The target is a carboxymuconolactone decarboxylase-like domain-containing protein from Mycobacteriales.

Target sequence: MTNENGQRAAAGLATMRGMLGPEVVERLTKRNEIAPNWHRWTTEVLFGDAWQGADLDLRTRSMITVAALIPLSFPRELGLHMRGALHNGVTIEELAAIIQHVGFYAGWPAAGQSLNILTEIASETVDDHVS

Starting nanobody, numbered sequentially rather than by an antibody scheme: QVQLVESGGGLVQAGGSLRLSCAASGSIFNIVAMGWYRQAPGKQREVVATSLGRTIPLYADSVKGRFTISRDNDKNTVDLQMNNLKPEDTADYYCRAYLYLRGEPGRHYWGQGTQVTVSS

In silico complex, binder last:
Amino acid sequence: MTNENGQRAAAGLATMRGMLGPEVVERLTKRNEIAPNWHRWTTEVLFGDAWQGADLDLRTRSMITVAALIPLSFPRELGLHMRGALHNGVTIEELAAIIQHVGFYAGWPAAGQSLNILTEIASETVDDHVS
Amino acid sequence: QVQLVESGGGLVQAGGSLRLSCAASGSIFNIVAMGWYRQAPGKQREVVATSLGRTIPLYADSVKGRFTISRDNDKNTVDLQMNNLKPEDTADYYCRAYLYLRGEPGRHYWGQGTQVTVSS
């Protein structure tokens, strides 16, 4: 039991680090003092178990997660998961298509905001400030 | 871990053509963008062309209509077909990619560069 929980925690942290970056892992660590169950559930259950399921691969899970976040007005989390989707093999073209498709059902303003976020992320992959 | 290797540079007369190629190798999980930058002597490095995704090309204004970028995602290569070359295109040309290693954040990687010289 302890080995399985340790394995899930390690898998969860690795998934979070790759998809969401070290800042998210650091923020989760700071919450551990106030909300240790939140830390445990995030690392062992959400990312360490649910995200590891074989019924949907990581790429598909990222597309679903991005789609769900578009109408929720959490732009920081949306940006983190757009980057996570790129990590998991979703393309910029596919993210744009997801945003536009969701916009027909969940609202054009939310889709427009999401396209602005995607545009910022895409420009990072080009590096507008090369010396 | 990651290597970007350019080829195809050289000396060419004005009005001529060259094709640059860049191959990415290593423990690469996913490549988001691949492209070409150049640096002429005494100038800042500038973007020439980037394949932003699988199908989205971006070009500097100075090369539009003359250069064509193409990407082969199966081979992890990006090519730059340079036509109607001008002396102003003389520079070191660098491959650049934004990519992921498994379990790592996305990062930019640079090639070593290949020299293009366009004579009058």
């Amino acid at each position: 039991m302890t080995n399985e929980n340790g394995q899930r925690a390690a898998a969860g942290l690795a998934t979070m680090r790759g998809m969401l970056g070290p800042e998210v892992v650091e923020r989760l660590t700071k919450r551990n003092e106030i909300a240790p169950n939140w830390h445990r559930w995030t690392t062992e259950v959400l990312f360490g178990d649910a995200w590891q399921g074989a019924d949907l691969d990581l790429r598909t899970r990222s597309m679903i997660t991005v789609a769900a976040l578009i109408p929720l007005s959490f732009p920081r989390e949306l940006g983190l998961h757009m980057r996570g989707a790129l990590h998991n093999g979703v393309t910029i073209e596919e993210l744009a298509a997801i945003i536009q498709h969701v916009g027909f059902y969940a609202g054009w303003p939310a889709a427009g905001q999401s396209l602005n976020i995607l545009t910022e992320i895409a420009s990072e992959t080009v590096d507008d400030h090369v010396s | 871990q990651v290597q970007l290797v350019e080829s195809g540079g050289g000396l060419v007369q004005a009005g001529g053509s060259l094709r640059l190629s860049c191959a990415a190798s290593g423990s690469i999980f996913n490549i988001v963008a691949m492209g070409w930058y150049r640096q002429a002597p005494g100038k800042q490095r500038e973007v020439v062309a980037t394949s932003l995704g699988r199908t989205i090309p971006l070009y500097a204004d100075s090369v539009k209509g003359r250069f064509t970028i193409s990407r082969d995602n199966d081979k992890n290569t990006v090519d730059l077909q340079m036509n109607n070359l001008k002396p102003e295109d003389t520079a070191d040309y660098y491959c650049r990619a934004y990519l992921y290693l498994r379990g790592e954040p996305g990062r930019h990687y640079w090639g070593q560069g290949t020299q293009v010289t366009v004579s009058s």

All structures and binding outcomes here are computed predictions, not measurements.

Is predicted binding stronger or weaker after changing the binder's Leu58 to Arg?

Stronger. Leu58, in CDR2, only grazes target Val126, whereas arginine forms a salt bridge with Asp128 in the target's C-terminal tail. A long, positive side chain probably suits this acidic stretch. This design becomes the reference, the one that new substitutions are made in and compared with.

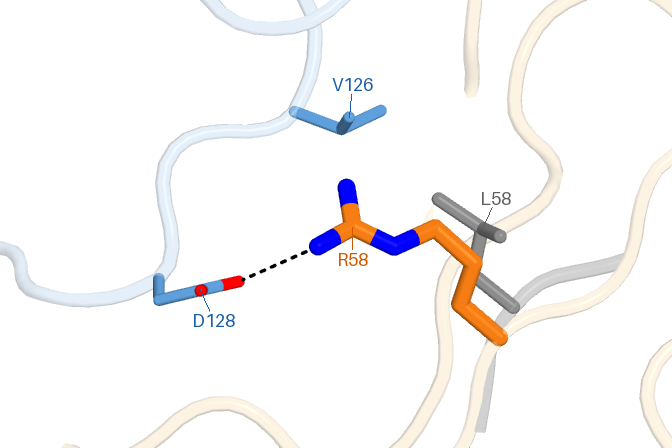
Leu58 to Arg beside target Val126 and Asp128, with the old side chain gray, the new one orange and target residues blue. Each close-up shows one of several predicted models, with close polar atoms joined by dashes; the description keeps to bonds found in a majority of the models.

Do Gly53 to Gln and Thr55 to Arg together push predicted affinity up or down?

Far down. In CDR2, Gly53 lightly touches target Ile92 and Glu93, while glutamine meets Thr91 and hydrogen-bonds to the Ile92 backbone. Arg55, however, loses the hydrogen bonds threonine makes to target Glu93, and binder Val32 and Leu52 part from target Leu86 and Ala122, respectively. The added bulk may unseat the loop.

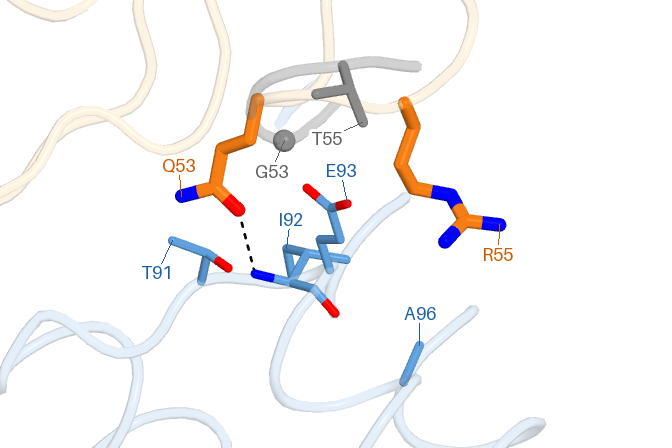
Gly53 to Gln and Thr55 to Arg, with target Thr91, Ile92, Glu93 and Ala96.

How does Thr55 to Arg alone fare against the reference?

It is predicted to fare worse. The binder's backbone still hydrogen-bonds to target Glu93, but the bond from the threonine hydroxyl disappears, and a new contact between binder Ile56 and that glutamate does not compensate. Arginine forms no salt bridge despite its charge, suggesting that a short, well-placed donor serves better here.

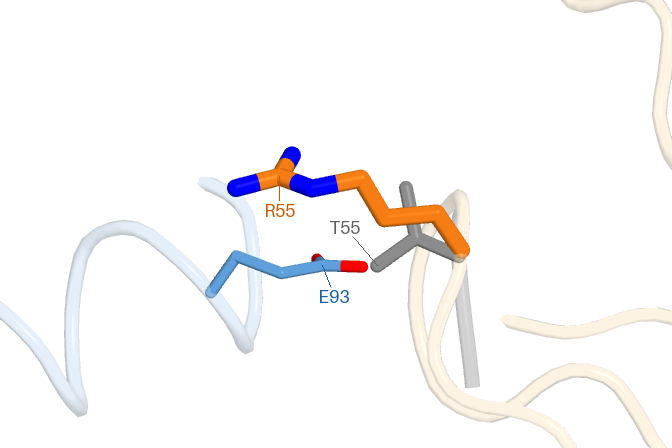
Thr55 to Arg beside target Glu93.

True or false: Tyr98 to Trp with Tyr100 to Phe would favor predicted binding?

False; the pair strongly disfavors it. In the reference's CDR3, Tyr98 rests against target Thr125, while Tyr100 lies against target Leu86 and His87 and hydrogen-bonds to the Arg83 backbone. The new design cannot be placed reliably on the target, so its contacts are unknown. The larger ring at 98, the missing hydroxyl at 100, or both could be responsible.

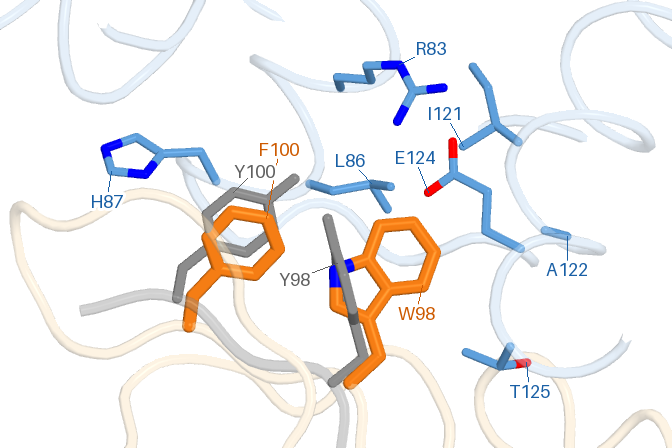
Tyr98 to Trp and Tyr100 to Phe, with target residues including Arg83, Leu86, His87 and Thr125.

Do Tyr98 to His and Tyr100 to Asn bring a gain in computed affinity?

No, they reduce it greatly. His98 still meets target Thr125. Asn100 touches and hydrogen-bonds to target His87 but lacks tyrosine's contacts with Arg83 and Leu86, and nearby CDR1 contacts rearrange. The smaller polar side chains may cover these helices less well, though their separate effects are unknown.

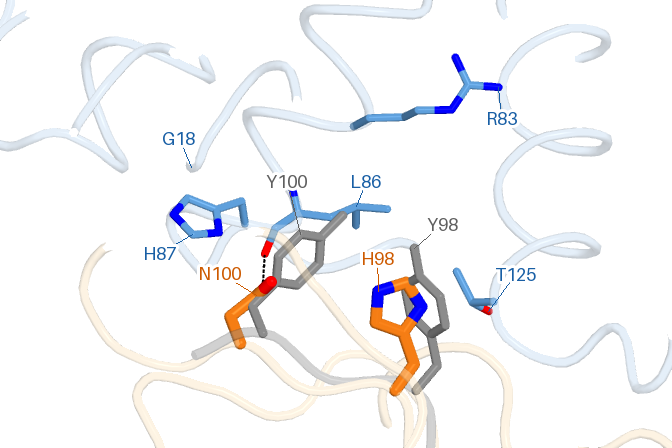
Tyr98 to His and Tyr100 to Asn, with target residues including Arg83, Leu86, His87 and Thr125.

Is the modelled interaction likely to be reinforced by Arg54 to Phe?

No, likely undermined. Arg54, in CDR2, touches target Thr91 and bonds through its backbone to Glu93. Phenylalanine instead settles against a largely hydrophobic patch of target Ile92, Ala96, Leu115, Leu118 and Thr119. The binder shifts, with Phe29 leaving target His87 and Val32 leaving target Thr125 for other partners. The ring looks well matched, so the cost may lie in that rearrangement.

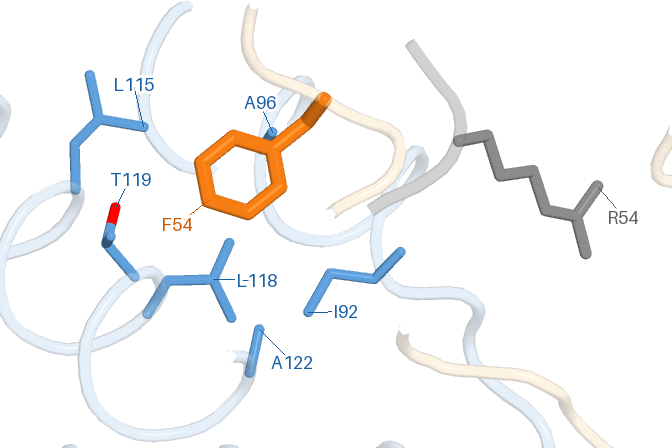
Arg54 to Phe, with the old binder laid onto the new pose, near target Ile92, Ala96, Leu115, Leu118 and Thr119.

Which word fits predicted binding with Gly53 to Gln alone: stronger or weaker?

Weaker, by a wide margin. Glutamine reaches target Thr91, but binder Asn30, Val32 and Leu52 lose their respective contacts with target Gly89, Leu86 and Ala122. Glycine takes little room and permits unusual backbone angles, either of which may help CDR2 sit close.

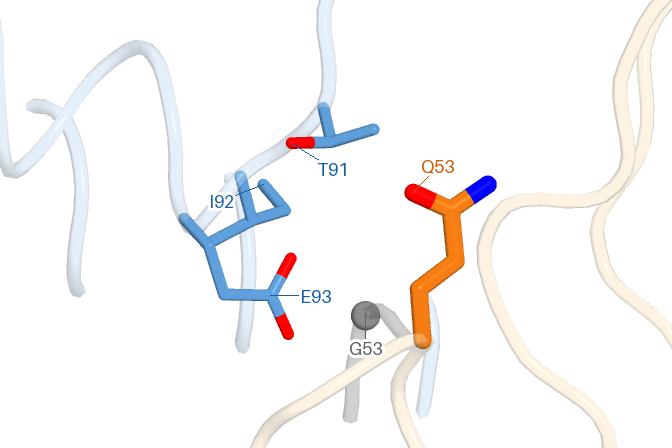
Gly53 to Gln beside target Thr91, Ile92 and Glu93.

Would you expect Thr50 to Ala with Gly53 to Gln to move affinity up or down?

Sharply down, in the prediction. Alanine at CDR2 position 50 keeps threonine's contact with target Val126, and the framework gains contacts along the target's tail. Gln53 again meets target Thr91, which binder Arg54 now leaves. Given its effect alone, the glutamine is the likelier cause.

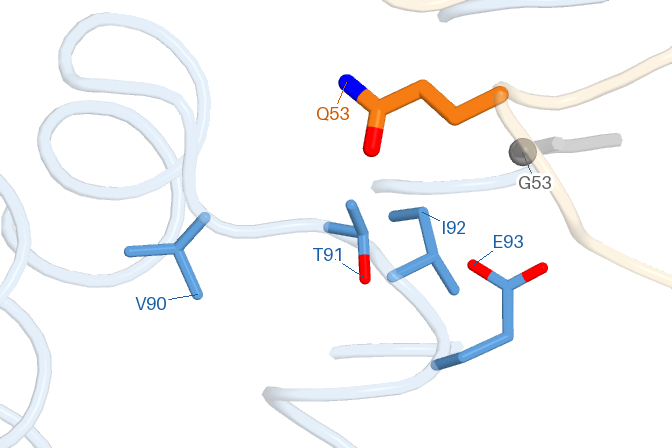
Gly53 to Gln beside target Val90, Thr91, Ile92 and Glu93.

How does Phe29 to Ile with Gly53 to Gln compare with the reference?

Its predicted binding is worse. In CDR1, Phe29 touches target His87 and Asn88, while the smaller isoleucine keeps only His87. Gln53 lies against target Thr91 and Ile92 and bonds to the latter's backbone, but binder Arg54 loses its backbone bond to target Glu93. The drop is smaller than with Gln53 alone, so Ile29 may help the binder accommodate it.

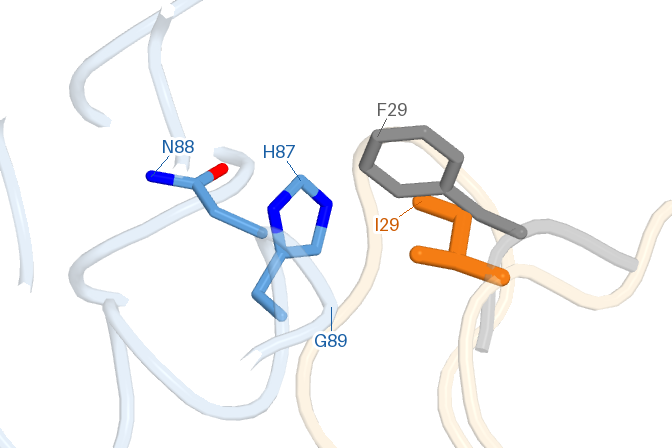
Phe29 to Ile beside target His87, Asn88 and Gly89.

True or false: Tyr98 to Phe with Tyr100 to Ala is expected to favor binding?

False; predicted binding is far weaker. No dependable arrangement of the complex emerges, so new contacts cannot be read. Phenylalanine retains the ring that meets target Thr125 in the reference, but alanine has neither the ring nor the hydroxyl that Tyr100 offers target Leu86, His87 and Arg83. That makes position 100 a plausible but unproven cause.

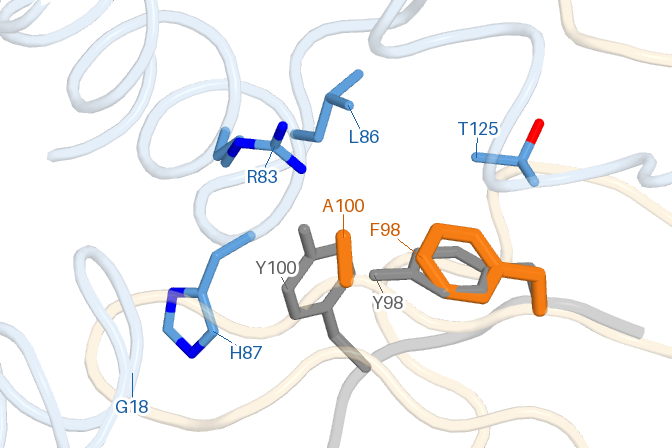
Tyr98 to Phe and Tyr100 to Ala, laid onto the earlier design's pose, near target Arg83, Leu86, His87 and Thr125.

Are Ala33 to Val and Gly103 to Arg, taken together, predicted to raise affinity?

No, they lower it greatly. In the reference, Ala33 in CDR1 touches target Thr125, and the backbone of Gly103 in CDR3 hydrogen-bonds to target His87. Both substitutions add bulk and could cause crowding, but this design's placement is too uncertain for contacts to explain the loss.

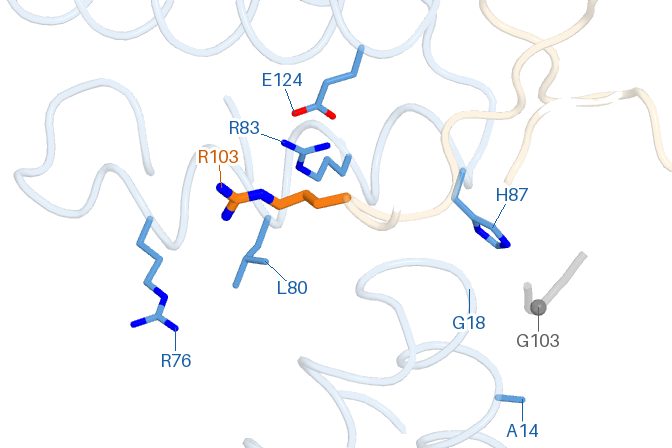
Gly103 to Arg, laid onto the earlier design's pose, with target residues including Leu80, Arg83 and His87.

Are Asn30 to Tyr and Arg54 to Lys likely to reinforce the interaction?

No, they are predicted to undermine it severely. Asn30, in CDR1, hydrogen-bonds to the backbone of target Leu86 and touches Gly89, whereas tyrosine only skims this region. Lys54 keeps the backbone bond to target Glu93 but loses Thr91. Binder Val32 and Gly103 also let go of target Leu86 and His87. A large ring may fit this helix end poorly, though lysine could share the blame.

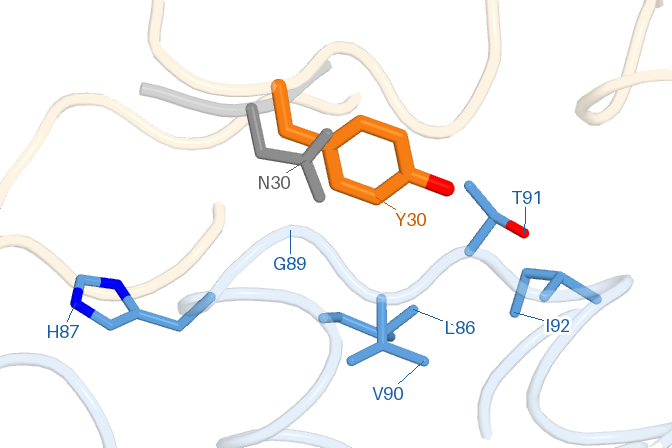
Asn30 to Tyr, with target residues including Leu86, Gly89, Val90 and Thr91.

Does Leu101 to Arg make predicted binding stronger or weaker?

Neither; it is about equal. Both side chains at this CDR3 position make only glancing contact with target His87, which probably explains why adding a charge matters so little. The reference still carries only Leu58 to Arg.

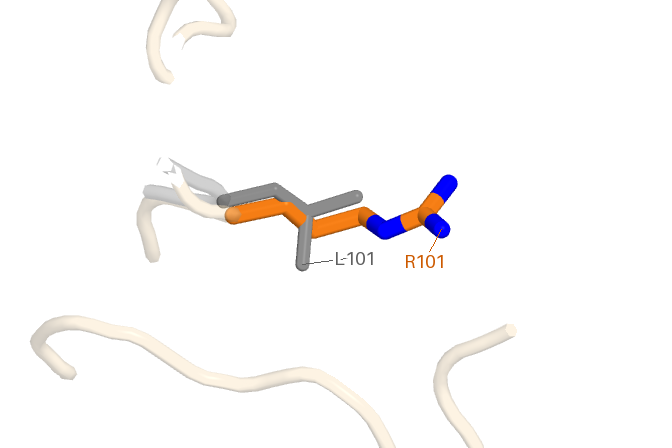
Leu101 to Arg, with no target residue close enough to be drawn.

In your view, do Thr50 to Ala and Arg54 to Phe push computed affinity up or down?

Up, and this design becomes the reference. Ala50 keeps the contact with target Val126, while Phe54 trades target Thr91 and Glu93 for the patch of Ile92, Ala96, Leu115, Leu118 and Thr119. The binder shifts: Asn30 gains a bond to the backbone of target Val90, Gln44 reaches target His129, and Val32 and Ala33 leave target Thr125.

Phe54 alone reaches the same patch yet fares worse, so Ala50 makes the difference in this pairing. Its smaller size may ease the shifted fit, although the contacts do not establish this.

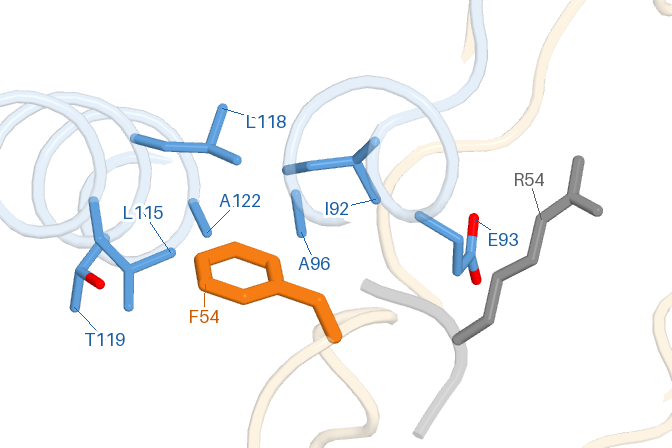
Arg54 to Phe, with the old binder laid onto the new pose, among target residues including Ile92, Ala96, Leu115, Leu118 and Thr119.

How does Arg58 to Ile fare against this reference?

Far worse, by prediction. Arg58 lies against target Val126 and forms the salt bridge with Asp128, while isoleucine finds no lasting partner. Framework Gln44 and Arg45 also lose their hold on target His129 and Val130, suggesting that Arg58 helps secure the tail. The arginine stays.

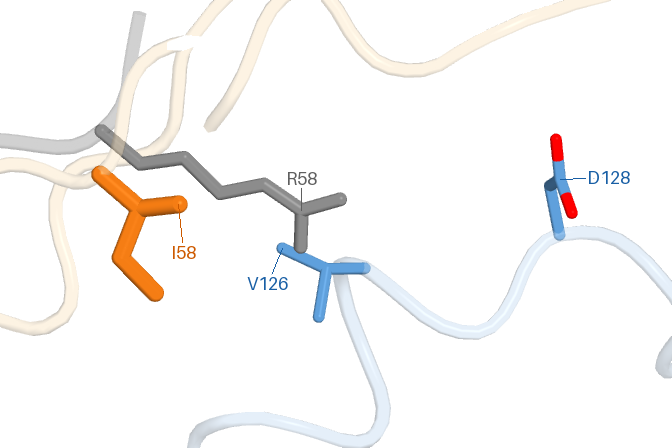
Arg58 to Ile beside target Val126 and Asp128.

Which design is best overall?

The one combining Thr50 to Ala, Arg54 to Phe and Leu58 to Arg, which has a confidently modelled interface and is predicted to bind far better than the start.

Its sequence: QVQLVESGGGLVQAGGSLRLSCAASGSIFNIVAMGWYRQAPGKQREVVAASLGFTIPRYADSVKGRFTISRDNDKNTVDLQMNNLKPEDTADYYCRAYLYLRGEPGRHYWGQGTQVTVSS

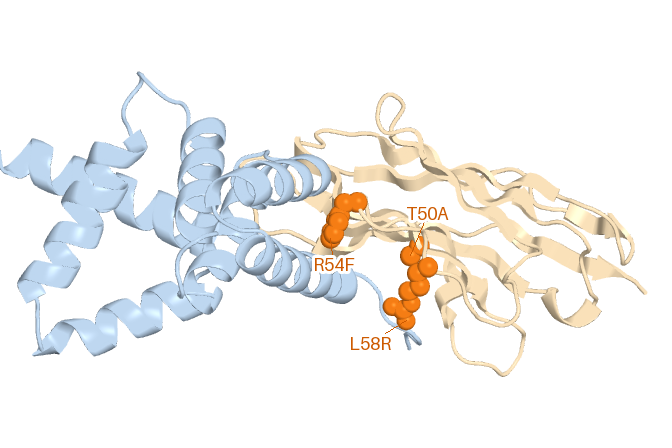
The whole final complex, with the target pale blue, the binder pale orange and side chains that differ from the start as orange spheres.

What does this target want from a binder?

The predictions favor a long, positive side chain at binder position 58, where arginine pairs with target Asp128 and outperforms leucine and isoleucine. Binder Arg96 and the framework hold the same tail. They also favor phenylalanine at 54 against the target's hydrophobic helical patch, provided the small Ala50 accompanies it.

Elsewhere on the binder, they favor keeping glycine at 53 and the short, polar threonine at 55. Asn30, Tyr98, Tyr100 and the small Ala33 and Gly103 also seem worth preserving, though that evidence comes only from paired substitutions. Position 101 tolerates arginine. The predictions argue against glutamine at 53, arginine at 55, a hydrophobic residue at 58, and replacing both CDR3 tyrosines at 98 and 100.